# Redesigning a minibinder for [formate-C-acetyltransferase]-activating enzyme

The target is [formate-C-acetyltransferase]-activating enzyme from Methanosarcinales, possibly a single domain of it.

Target sequence: MSVNTPVVWNSNMYHSKEIAEILEGVVDVYLGDFKYGNDKCALEYSQVKNYMEVVQPNFEFAYKTAEILLLHLVLPGHLDCCTRPITEWVAGNIPQIRFNLMFQYRPCYRAMEYPDLGRQLTLEEETDAIDIVRGVGIEDLLI

Starting binder: MELSREELIEVLLELQELARRVEEEVRGMSPEERRAAYRRAQEEEIEILARYLGKDPSEISEEHLGGFDFSHPIGELELPR

Folding the sequences together gives this model.
């Protein structure tokens, strides 16, 4: 393993503190997904409990120990409940990360189980998401 | 029991393989079957961590484990070639 090549961890950031400590010993760059802005959406769409209470501390820990590229995939109909709370939390807590706002959402087979996720984003939703992220002063925005 | 960098990488690679295997297993399952598979994966994840850390499985945190459609706890390492 080359000492000059960074170790990258690409994950959903929903992991235990034991894993967080293991990652600290190895990882130079986190490519971390921050999918939902609230526990209700996370429970409904991904069947995980206490999402914000797990992911937020994991991002904070990673922020102190490594570089972060935060990946947020915008979901149709979820700007106010997900994109906005995520961006506001980032601006207030880990403002110097690189924020990747993604618009490539494509409904998959399981998305059809949820009426709200059974469509693609509108152009207005993409534009509004960009405005939200820029409105909180995140300057390292990657689209 | 302090793990070397190589041992830390090994445990992460084992967890990554668990995640890959579970993702393949759950394709085409019903939501109930997927939840059951994820619970079994969580138990295996605990056993892996306990083995590497030299702990009893009961000492491993459970509340932050478990993967679902978008949130499997195991990530992917990208290592130098």
């Amino acid at each position: 393993m080359s000492v000059n090549t960074p170790v990258v961890w690409n994950s959903n950031m929903y992991h235990s503190k034991e894993i967080a400590e293991i990652l600290e010993g190895v990882v130079d760059v986190y490519l971390g997904d921050f999918k939902y802005g609230n526990d209700k959406c996370a429970l409904e769409y991904s069947q995980v409990k206490n999402y914000m209470e797990v992911v937020q501390p994991n991002f904070e820990f990673a922020y102190k120990t490594a570089e972060i590229l935060l990946l947020h995939l915008v979901l149709p109909g979820h700007l106010d409940c997900c994109t906005r709370p995520i961006t506001e939390w980032v601006a207030g807590n880990i403002p110097q990360i690189r924020f990747n706002l993604m618009f490539q959402y494509r409904p998959c087979y399981r998305a059809m189980e949820y009426p709200d996720l059974g469509r693609q984003l509108t152009l207005e939703e993409e534009t509004d998401a960009i405005d939200i992220v820029r409105g909180v002063g995140i300057e390292d925005l990657l689209i | 029991m302090e793990l070397s960098r190589e041992e830390l990488i090994e445990v992460l690679l084992e967890l990554q393989e668990l995640a890959r295997r579970v993702e393949e297993e759950v394709r085409g399952m019903s939501p109930e079957e997927r939840r059951a598979a994820y619970r079994r994966a969580q138990e295996e994840e605990i056993e892996i961590l306990a083995r590497y850390l030299g702990k009893d499985p009961s000492e491993i945190s459970e509340e932050h484990l478990g993967g679902f459609d978008f949130s499997h706890p195991i990530g992917e390492l990208e290592l130098p070639r």

Every structure here is a computed model of binder and target, and every outcome is predicted rather than measured.

1. Is L49F+F70Q expected to raise the affinity of the starting binder, our baseline? Its Leu49, in the second helix, rests against target Ile19, while its loop residue Phe70 has no consistent partner.

Prediction: No, a large decrease is expected. The model cannot place this variant reliably, so its contacts are unknown. Phenylalanine may be too bulky beside target Ile19, or polar glutamine may suit the loop poorly. The baseline stands.

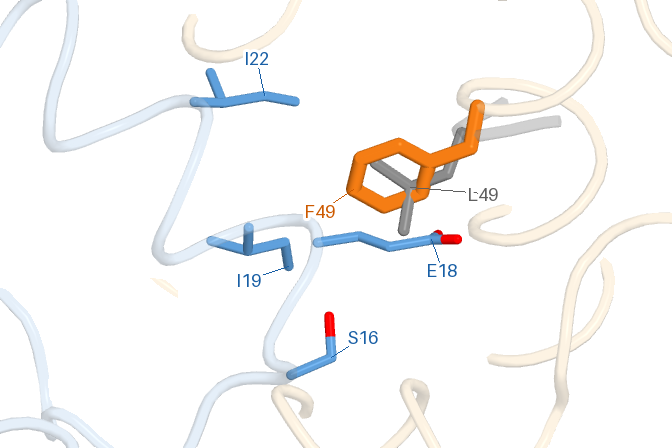
L49F near target Ser16, Glu18, Ile19 and Ile22, with the old side chain gray, the new one orange and target residues blue. The close-ups each come from a single predicted structure, whose polar contacts are dashed; the text counts only contacts that most of the models share.

2. Does I60V+H64E+L77V improve, impair or maintain binding? The binder's loop residues Ile60 and His64 touch target Glu18 and Ser16 respectively, and its strand residue Leu77 lies against target Trp9.

Prediction: It likely impairs binding severely, and no trustworthy pose emerges. The valines shorten two contacting side chains, and the glutamate adds negative charge near an acidic target helix. Any of these could be responsible, and none is kept.

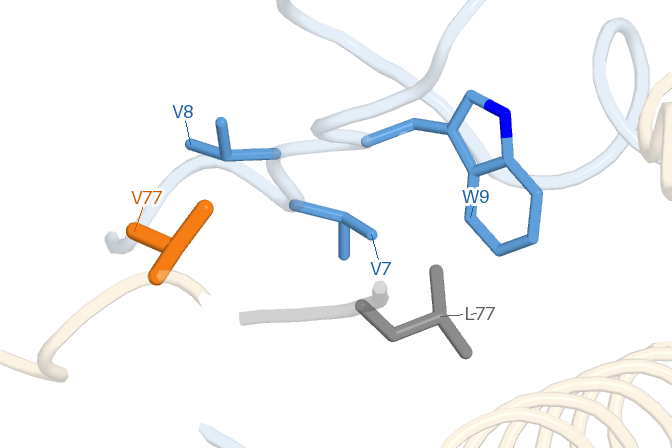
L77V overlaid on the baseline pose, beside target Val7, Val8 and Trp9.

3. Would L8K+H72R+L79F+P80L tend to help or spoil binding? Leu8, in the binder's first helix, touches target Ile22, Gly25 and Val26, and the backbone of binder His72 hydrogen-bonds to target Asn12. Binder Leu79 meets target Met1 and Val7, while Pro80 only grazes the target's N-terminus.

Prediction: It tends to help, and this variant becomes the baseline. Lys8 still reaches target Ile22 and Val26, Arg72 brushes target Asn10 and Asn12, and Phe79 meets target Thr5 and Val7. Leu80 covers target Pro6 and Val8 and forms a backbone hydrogen bond with Pro6. Proline has no amide hydrogen to donate, so replacing it plausibly extends the pairing between the two strands, though the other replacements may share the credit.

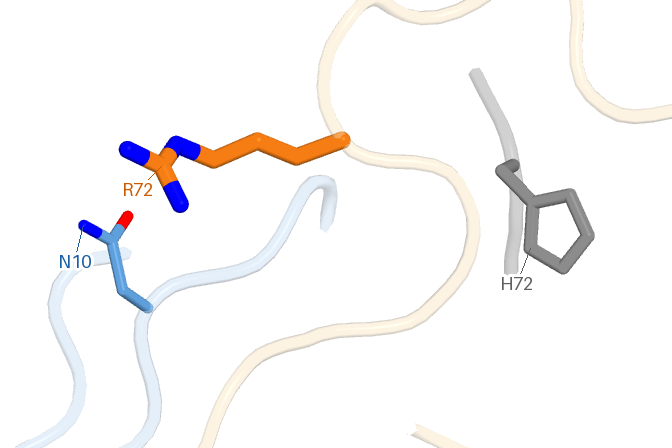
H72R beside target Asn10.

4. Should S61E+E76F increase affinity? The binder's loop residue Ser61 touches target Lys17 and hydrogen-bonds to target Glu18. Its strand residue Glu76 pairs with the backbone of target Asn10.

Prediction: No, a decrease is expected, so the baseline stays. Phe76 preserves the backbone pairing, but Glu61 gives up serine's hydrogen bonds and sits close to target Glu18. Repulsion between the two acids is a likely cost, even though binder Lys55 gains a salt bridge to that same glutamate.

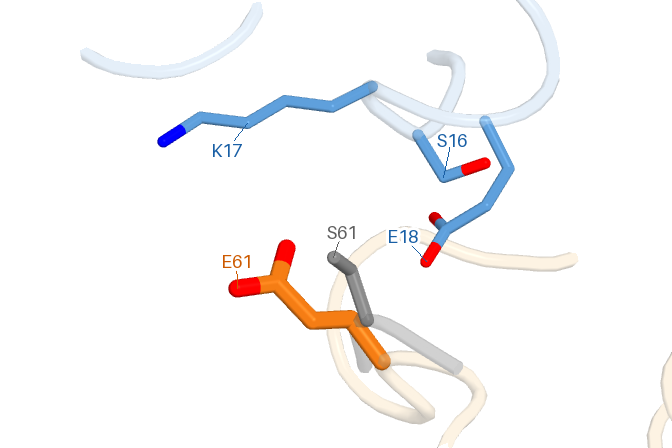
S61E beside target Ser16, Lys17 and Glu18.

5. Is L3I+R5E+E76A+L80I likely to improve, impair or maintain binding? Binder Leu3 grazes target Ile22, and Arg5, in the first helix, hydrogen-bonds to the backbone of target Gly25. Binder Glu76 and Leu80 pair with target Asn10 and Pro6, with Leu80 also covering target Val8.

Prediction: It likely impairs binding and is set aside. Ile3, Ala76 and Ile80 reproduce the old contacts, whereas Glu5 loses the hydrogen bond. An acid may be unwelcome near the carbonyls at the end of the target's helix, but four simultaneous changes leave the cause open.

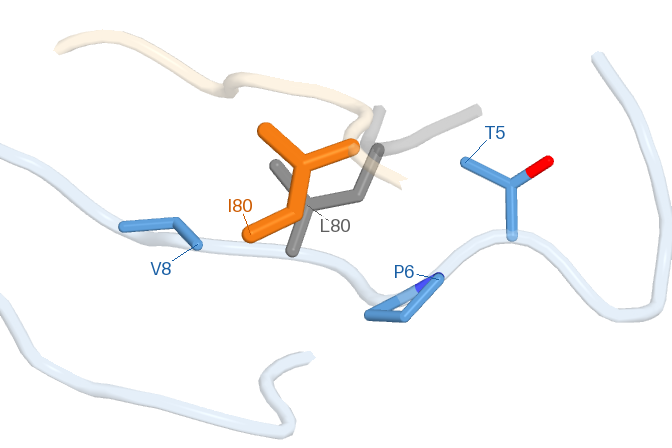
L80I beside target Thr5, Pro6 and Val8.

6. Does E63T+I74P+E78I tend to strengthen or weaken binding? In the binder's loop, Glu63 makes only glancing contacts, including target Tyr14 and Lys17, as does Ile74 around target Ser11. Binder Glu78 pairs with the backbone of target Val8.

Prediction: It tends to strengthen it, giving a new baseline. Thr63 touches target Ser16, the backbone of Pro74 hydrogen-bonds to target Ser11, and neighboring Pro73 pairs with target Asn12. Ile78 keeps its backbone bond and adds contact with target Asn10. Proline may steady the loop, and beta-branched isoleucine generally suits a strand.

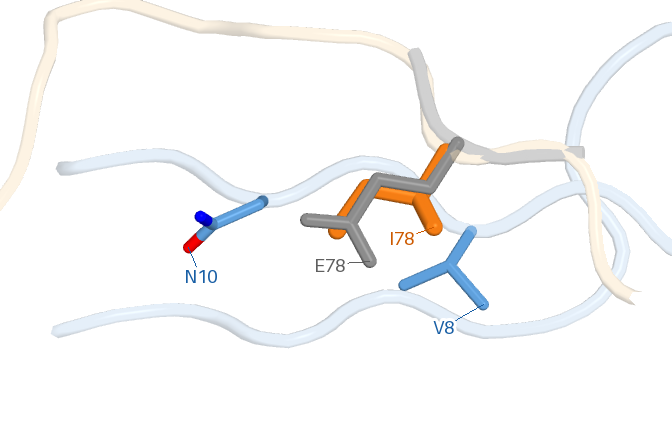
E78I beside target Val8 and Asn10.

7. Is R5M+F70L expected to raise affinity? Binder Arg5 hydrogen-bonds to target Gly25, and binder Phe70 just reaches target Lys35.

Prediction: No, little change is expected, and the baseline is retained. Met5 trades the hydrogen bond for contact with target Gly25 and Val26, while Leu70 settles among target Asn12, Tyr14, Ser46 and Val48. A gain may offset a loss, or both positions may simply tolerate these nonpolar side chains.

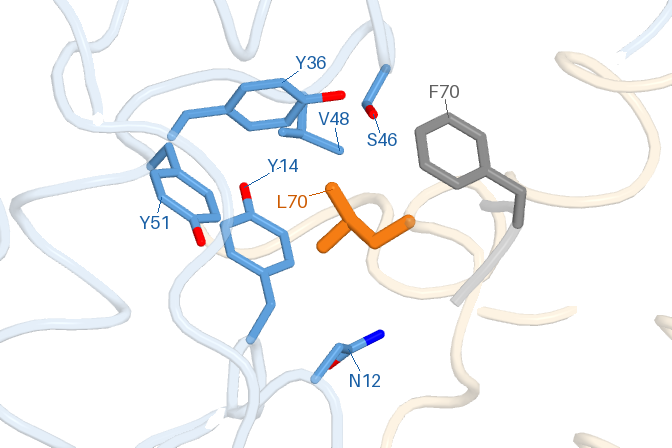
F70L among target Asn12, Tyr14, Tyr36, Ser46, Val48 and Tyr51.

8. Will S4T+H64G improve, impair or maintain binding? Binder Ser4 has no regular contact with the target. Binder His64 now lies against target Tyr14 and Val48 and hydrogen-bonds to the backbone of target Gln47.

Prediction: It likely improves binding, and both replacements carry forward. Thr4 also stays clear of the target, but Gly64 forms a backbone-to-backbone hydrogen bond with target Ser16. Binder Leu65 gains contact with that serine, and binder Asp69 hydrogen-bonds to target Ser46, while binder Ile60 and Ser61 loosen their hold on target Glu18. Glycine's small size and flexibility probably let the loop settle differently.

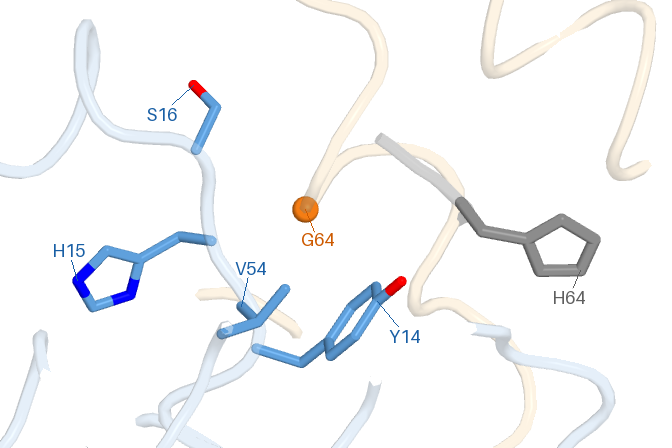
H64G near target Tyr14, His15, Ser16 and Val54.

9. Would L65E+R81S tend to help or spoil binding? The binder's Leu65 leans on target Ser16, and its terminal Arg81 brushes target Thr5.

Prediction: It tends to spoil it badly, leaving the baseline in place. Ser81 makes no lasting contact. Glu65 finds a salt bridge with target Lys49, but binder Gly64, Gly67 and Asp69 lose their backbone hydrogen bonds to target Ser16, Asn12 and Ser46. The new charge pair may pull the loop out of position.

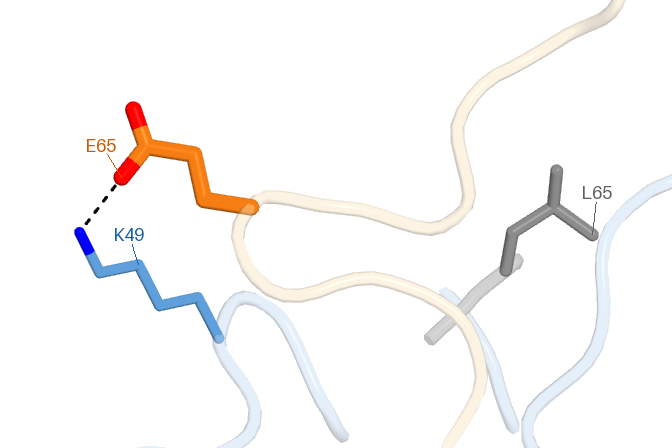
L65E beside target Lys49.

10. Should G64M+E76H increase affinity? Binder Gly64 pairs with the backbone of target Ser16, and binder Glu76 now holds target Asn10 through both backbone and side chain.

Prediction: No, a large decrease is expected, and the variant is dropped. His76 keeps the bonds to target Asn10 and adds close contact. Met64, however, loses target Ser16 and only skims Tyr14, while binder Leu65 and Asp69 lose contacts too. The added bulk at position 64 is the likelier cause.

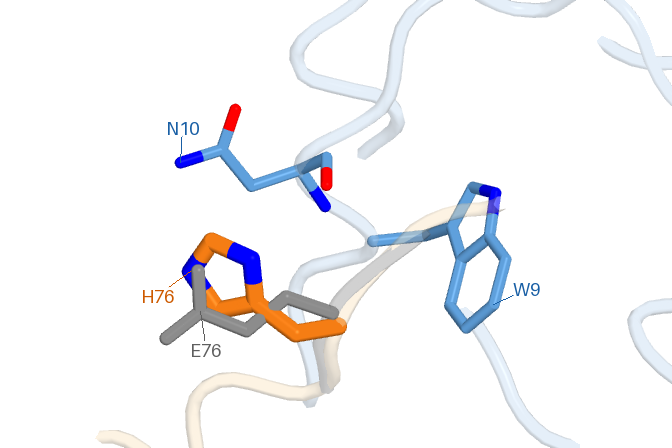
E76H beside target Trp9 and Asn10.

11. Is D69W+G75E+E76V likely to improve, impair or maintain binding? The binder's loop residue Asp69 touches target Ser46 and Gln47 and forms a salt bridge with target Arg110. Binder Gly75 skims the target's strand, where binder Glu76 bonds to Asn10.

Prediction: It likely impairs binding, so the baseline holds. Glu75 takes over the bonds to target Asn10 and Val76 meets target Trp9, suggesting a shifted strand. Trp69 finds no stable partner, and binder Arg34 loses its salt bridge to target Glu113. Losing these charge pairs could explain the decline.

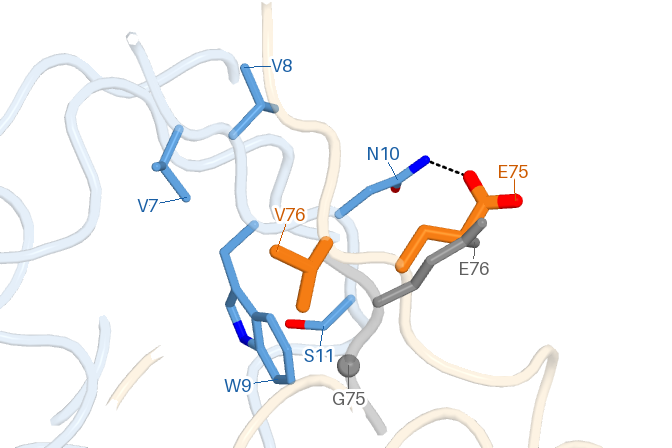
E76V and G75E along target Val7, Val8, Trp9, Asn10 and Ser11.

12. Does L3K+I9S+L12H+L77M tend to strengthen or weaken binding? Binder Leu3 touches target Ile22, and binder Ile9 meets target Met1. Leu12, in the binder's first helix, contacts target Trp9, Ile22 and Leu23, and binder Leu77 also rests on that tryptophan.

Prediction: It tends to weaken it drastically and is discarded. No dependable pose is found. Lysine, serine and histidine put polar groups where the baseline meets a hydrophobic patch, which probably disrupts the packing, although no single replacement can be blamed.

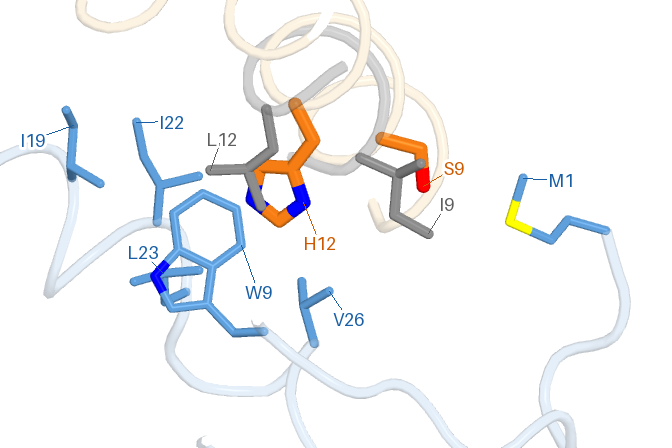
L12H and I9S overlaid on the baseline pose, near target Met1, Trp9, Ile19, Ile22, Leu23 and Val26.

13. Is R35M+R81A expected to raise affinity? Arg35, in the binder's second helix, lightly touches target Gln47, and binder Arg81 does the same with target Thr5.

Prediction: No, a decrease is expected, and neither is adopted. Met35 makes firmer contact with target Gln47, and Ala81 has no regular partner. The binder's loop loses its hydrogen bonds to target Ser16 and Ser46, though the local contacts do not explain why.

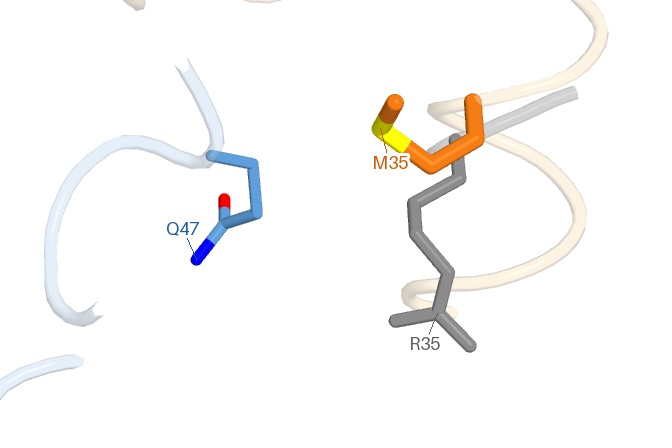
R35M beside target Gln47.

14. Will G64S+L80A improve, impair or maintain binding? Binder Gly64 bonds to target Ser16, while binder Leu80 pairs with target Pro6 and covers Pro6 and Val8.

Prediction: It likely impairs binding sharply, so the baseline remains. Ala80 keeps the backbone bond but loses the nonpolar contact. Ser64 hydrogen-bonds to target Tyr14 and Lys49 instead of Ser16, and binder Asp69 lets go of target Ser46. Even a small side chain seems to reroute the loop, though the shorter residue 80 may also contribute.

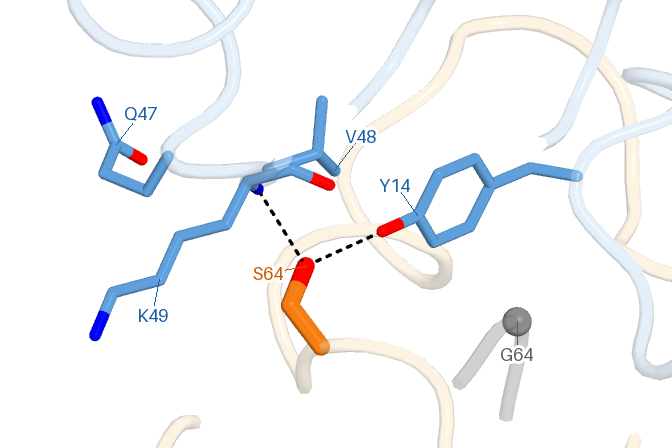
G64S near target Tyr14, Gln47, Val48 and Lys49.

15. Would G64Q+R72H tend to help or spoil binding? Binder Gly64 pairs with target Ser16. Binder Arg72 now stretches along target Asn10, Ser11 and Asn12, hydrogen-bonding to the asparagines and forming a salt bridge with target Asp33.

Prediction: It tends to spoil it greatly and is not kept. Gln64 makes only faint contacts, and the loop again loses backbone bonds. His72 retains a hydrogen bond to target Asp33 but none of the other contacts. Being shorter and mostly uncharged, histidine is probably a poor substitute here, compounding the loss of glycine.

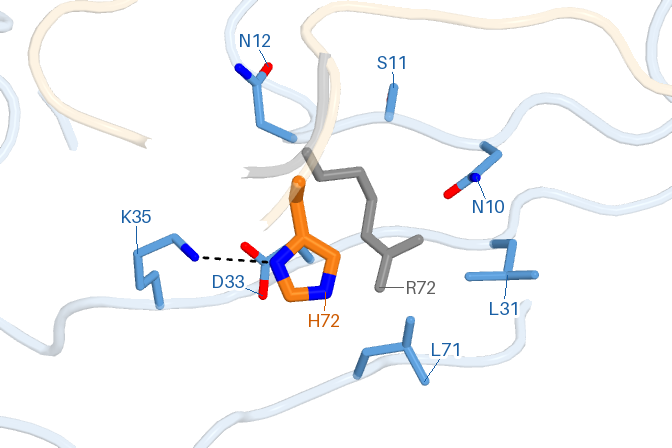
R72H near target Asn10, Ser11, Asn12, Leu31, Asp33, Lys35 and Leu71.

16. Should G67L+R81S increase affinity? The binder's loop residue Gly67 makes a backbone hydrogen bond to target Asn12, and its Arg81 grazes target Thr5.

Prediction: No, a decrease is expected, and the baseline is unchanged. Leu67 keeps the bond and reaches target Tyr14 and Val48, but binder Phe70 loses that valine, so the two may compete for space. Ser81 is left without a partner. Every variant lacking Arg81 fares worse, so its removal may matter too.

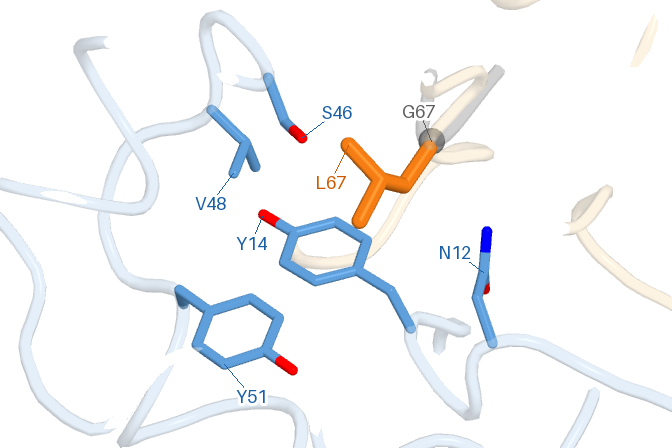
G67L among target Asn12, Tyr14, Ser46, Val48 and Tyr51.

17. Is E59Q+L65V likely to improve, impair or maintain binding? In the binder's loop, Glu59 skims target Glu18 and Leu65 rests on target Ser16.

Prediction: It likely maintains binding and does not displace the baseline. Gln59 remains peripheral, Val65 only brushes target Tyr14 and Ser16, and binder Ser61 gains contacts with target Lys17 and Glu18. Position 65 appears to tolerate a smaller nonpolar residue.

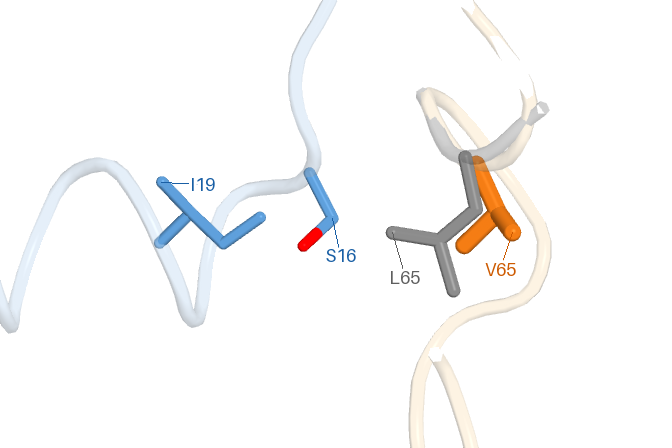
L65V beside target Ser16 and Ile19.

The best design is variant 8, which accumulates S4T+L8K+E63T+H64G+H72R+I74P+E78I+L79F+P80L. It is predicted to bind far better than the starting binder, with a confidently modeled interface.

Final binder: MELTREEKIEVLLELQELARRVEEEVRGMSPEERRAAYRRAQEEEIEILARYLGKDPSEISETGLGGFDFSRPPGELIFLR

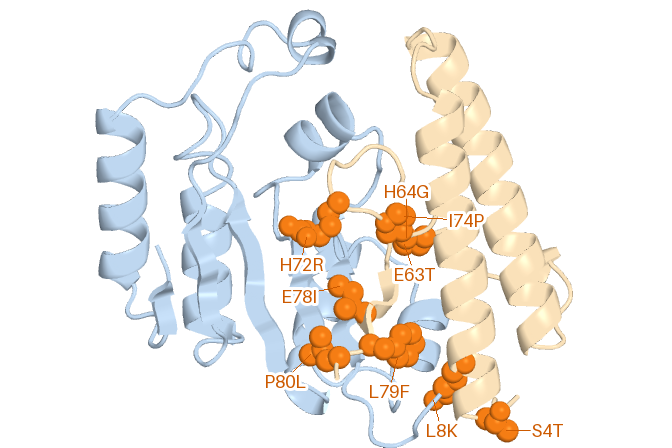
The final complex, with the target pale blue, the binder pale orange and side chains that differ from the start as orange spheres.

So what does this target want? The predictions favor a nonpolar face against target Trp9, Ile19, Ile22 and Leu23, supplied by binder Leu3, Val11, Leu12, Leu15, Leu49 and Leu77. They also favor a binder strand that pairs with target Asn10, Val8 and Pro6 through positions 76, 78 and 80, with hydrophobic side chains from 77 to 80.

In the binder's loop, the models prefer glycine at 64 and 67, a nonpolar residue at 65 and proline at 74. Phe70 nestles among target Tyr14, Tyr36, Val48 and Tyr51, though leucine looks tolerable there. Complementary charges complete the interface: binder Arg72 with target Asp33, binder Asp69 with target Arg110, and binder Arg34 with target Glu113.

The predictions argue against polar residues on the hydrophobic face, acids at binder positions 61 and 65, removing Arg81 and, most consistently, any side chain at 64. Because replacements always come in groups, these preferences are inferences. Still, new local contacts repeatedly fail to pay off when the loop loses its backbone bonds to the target.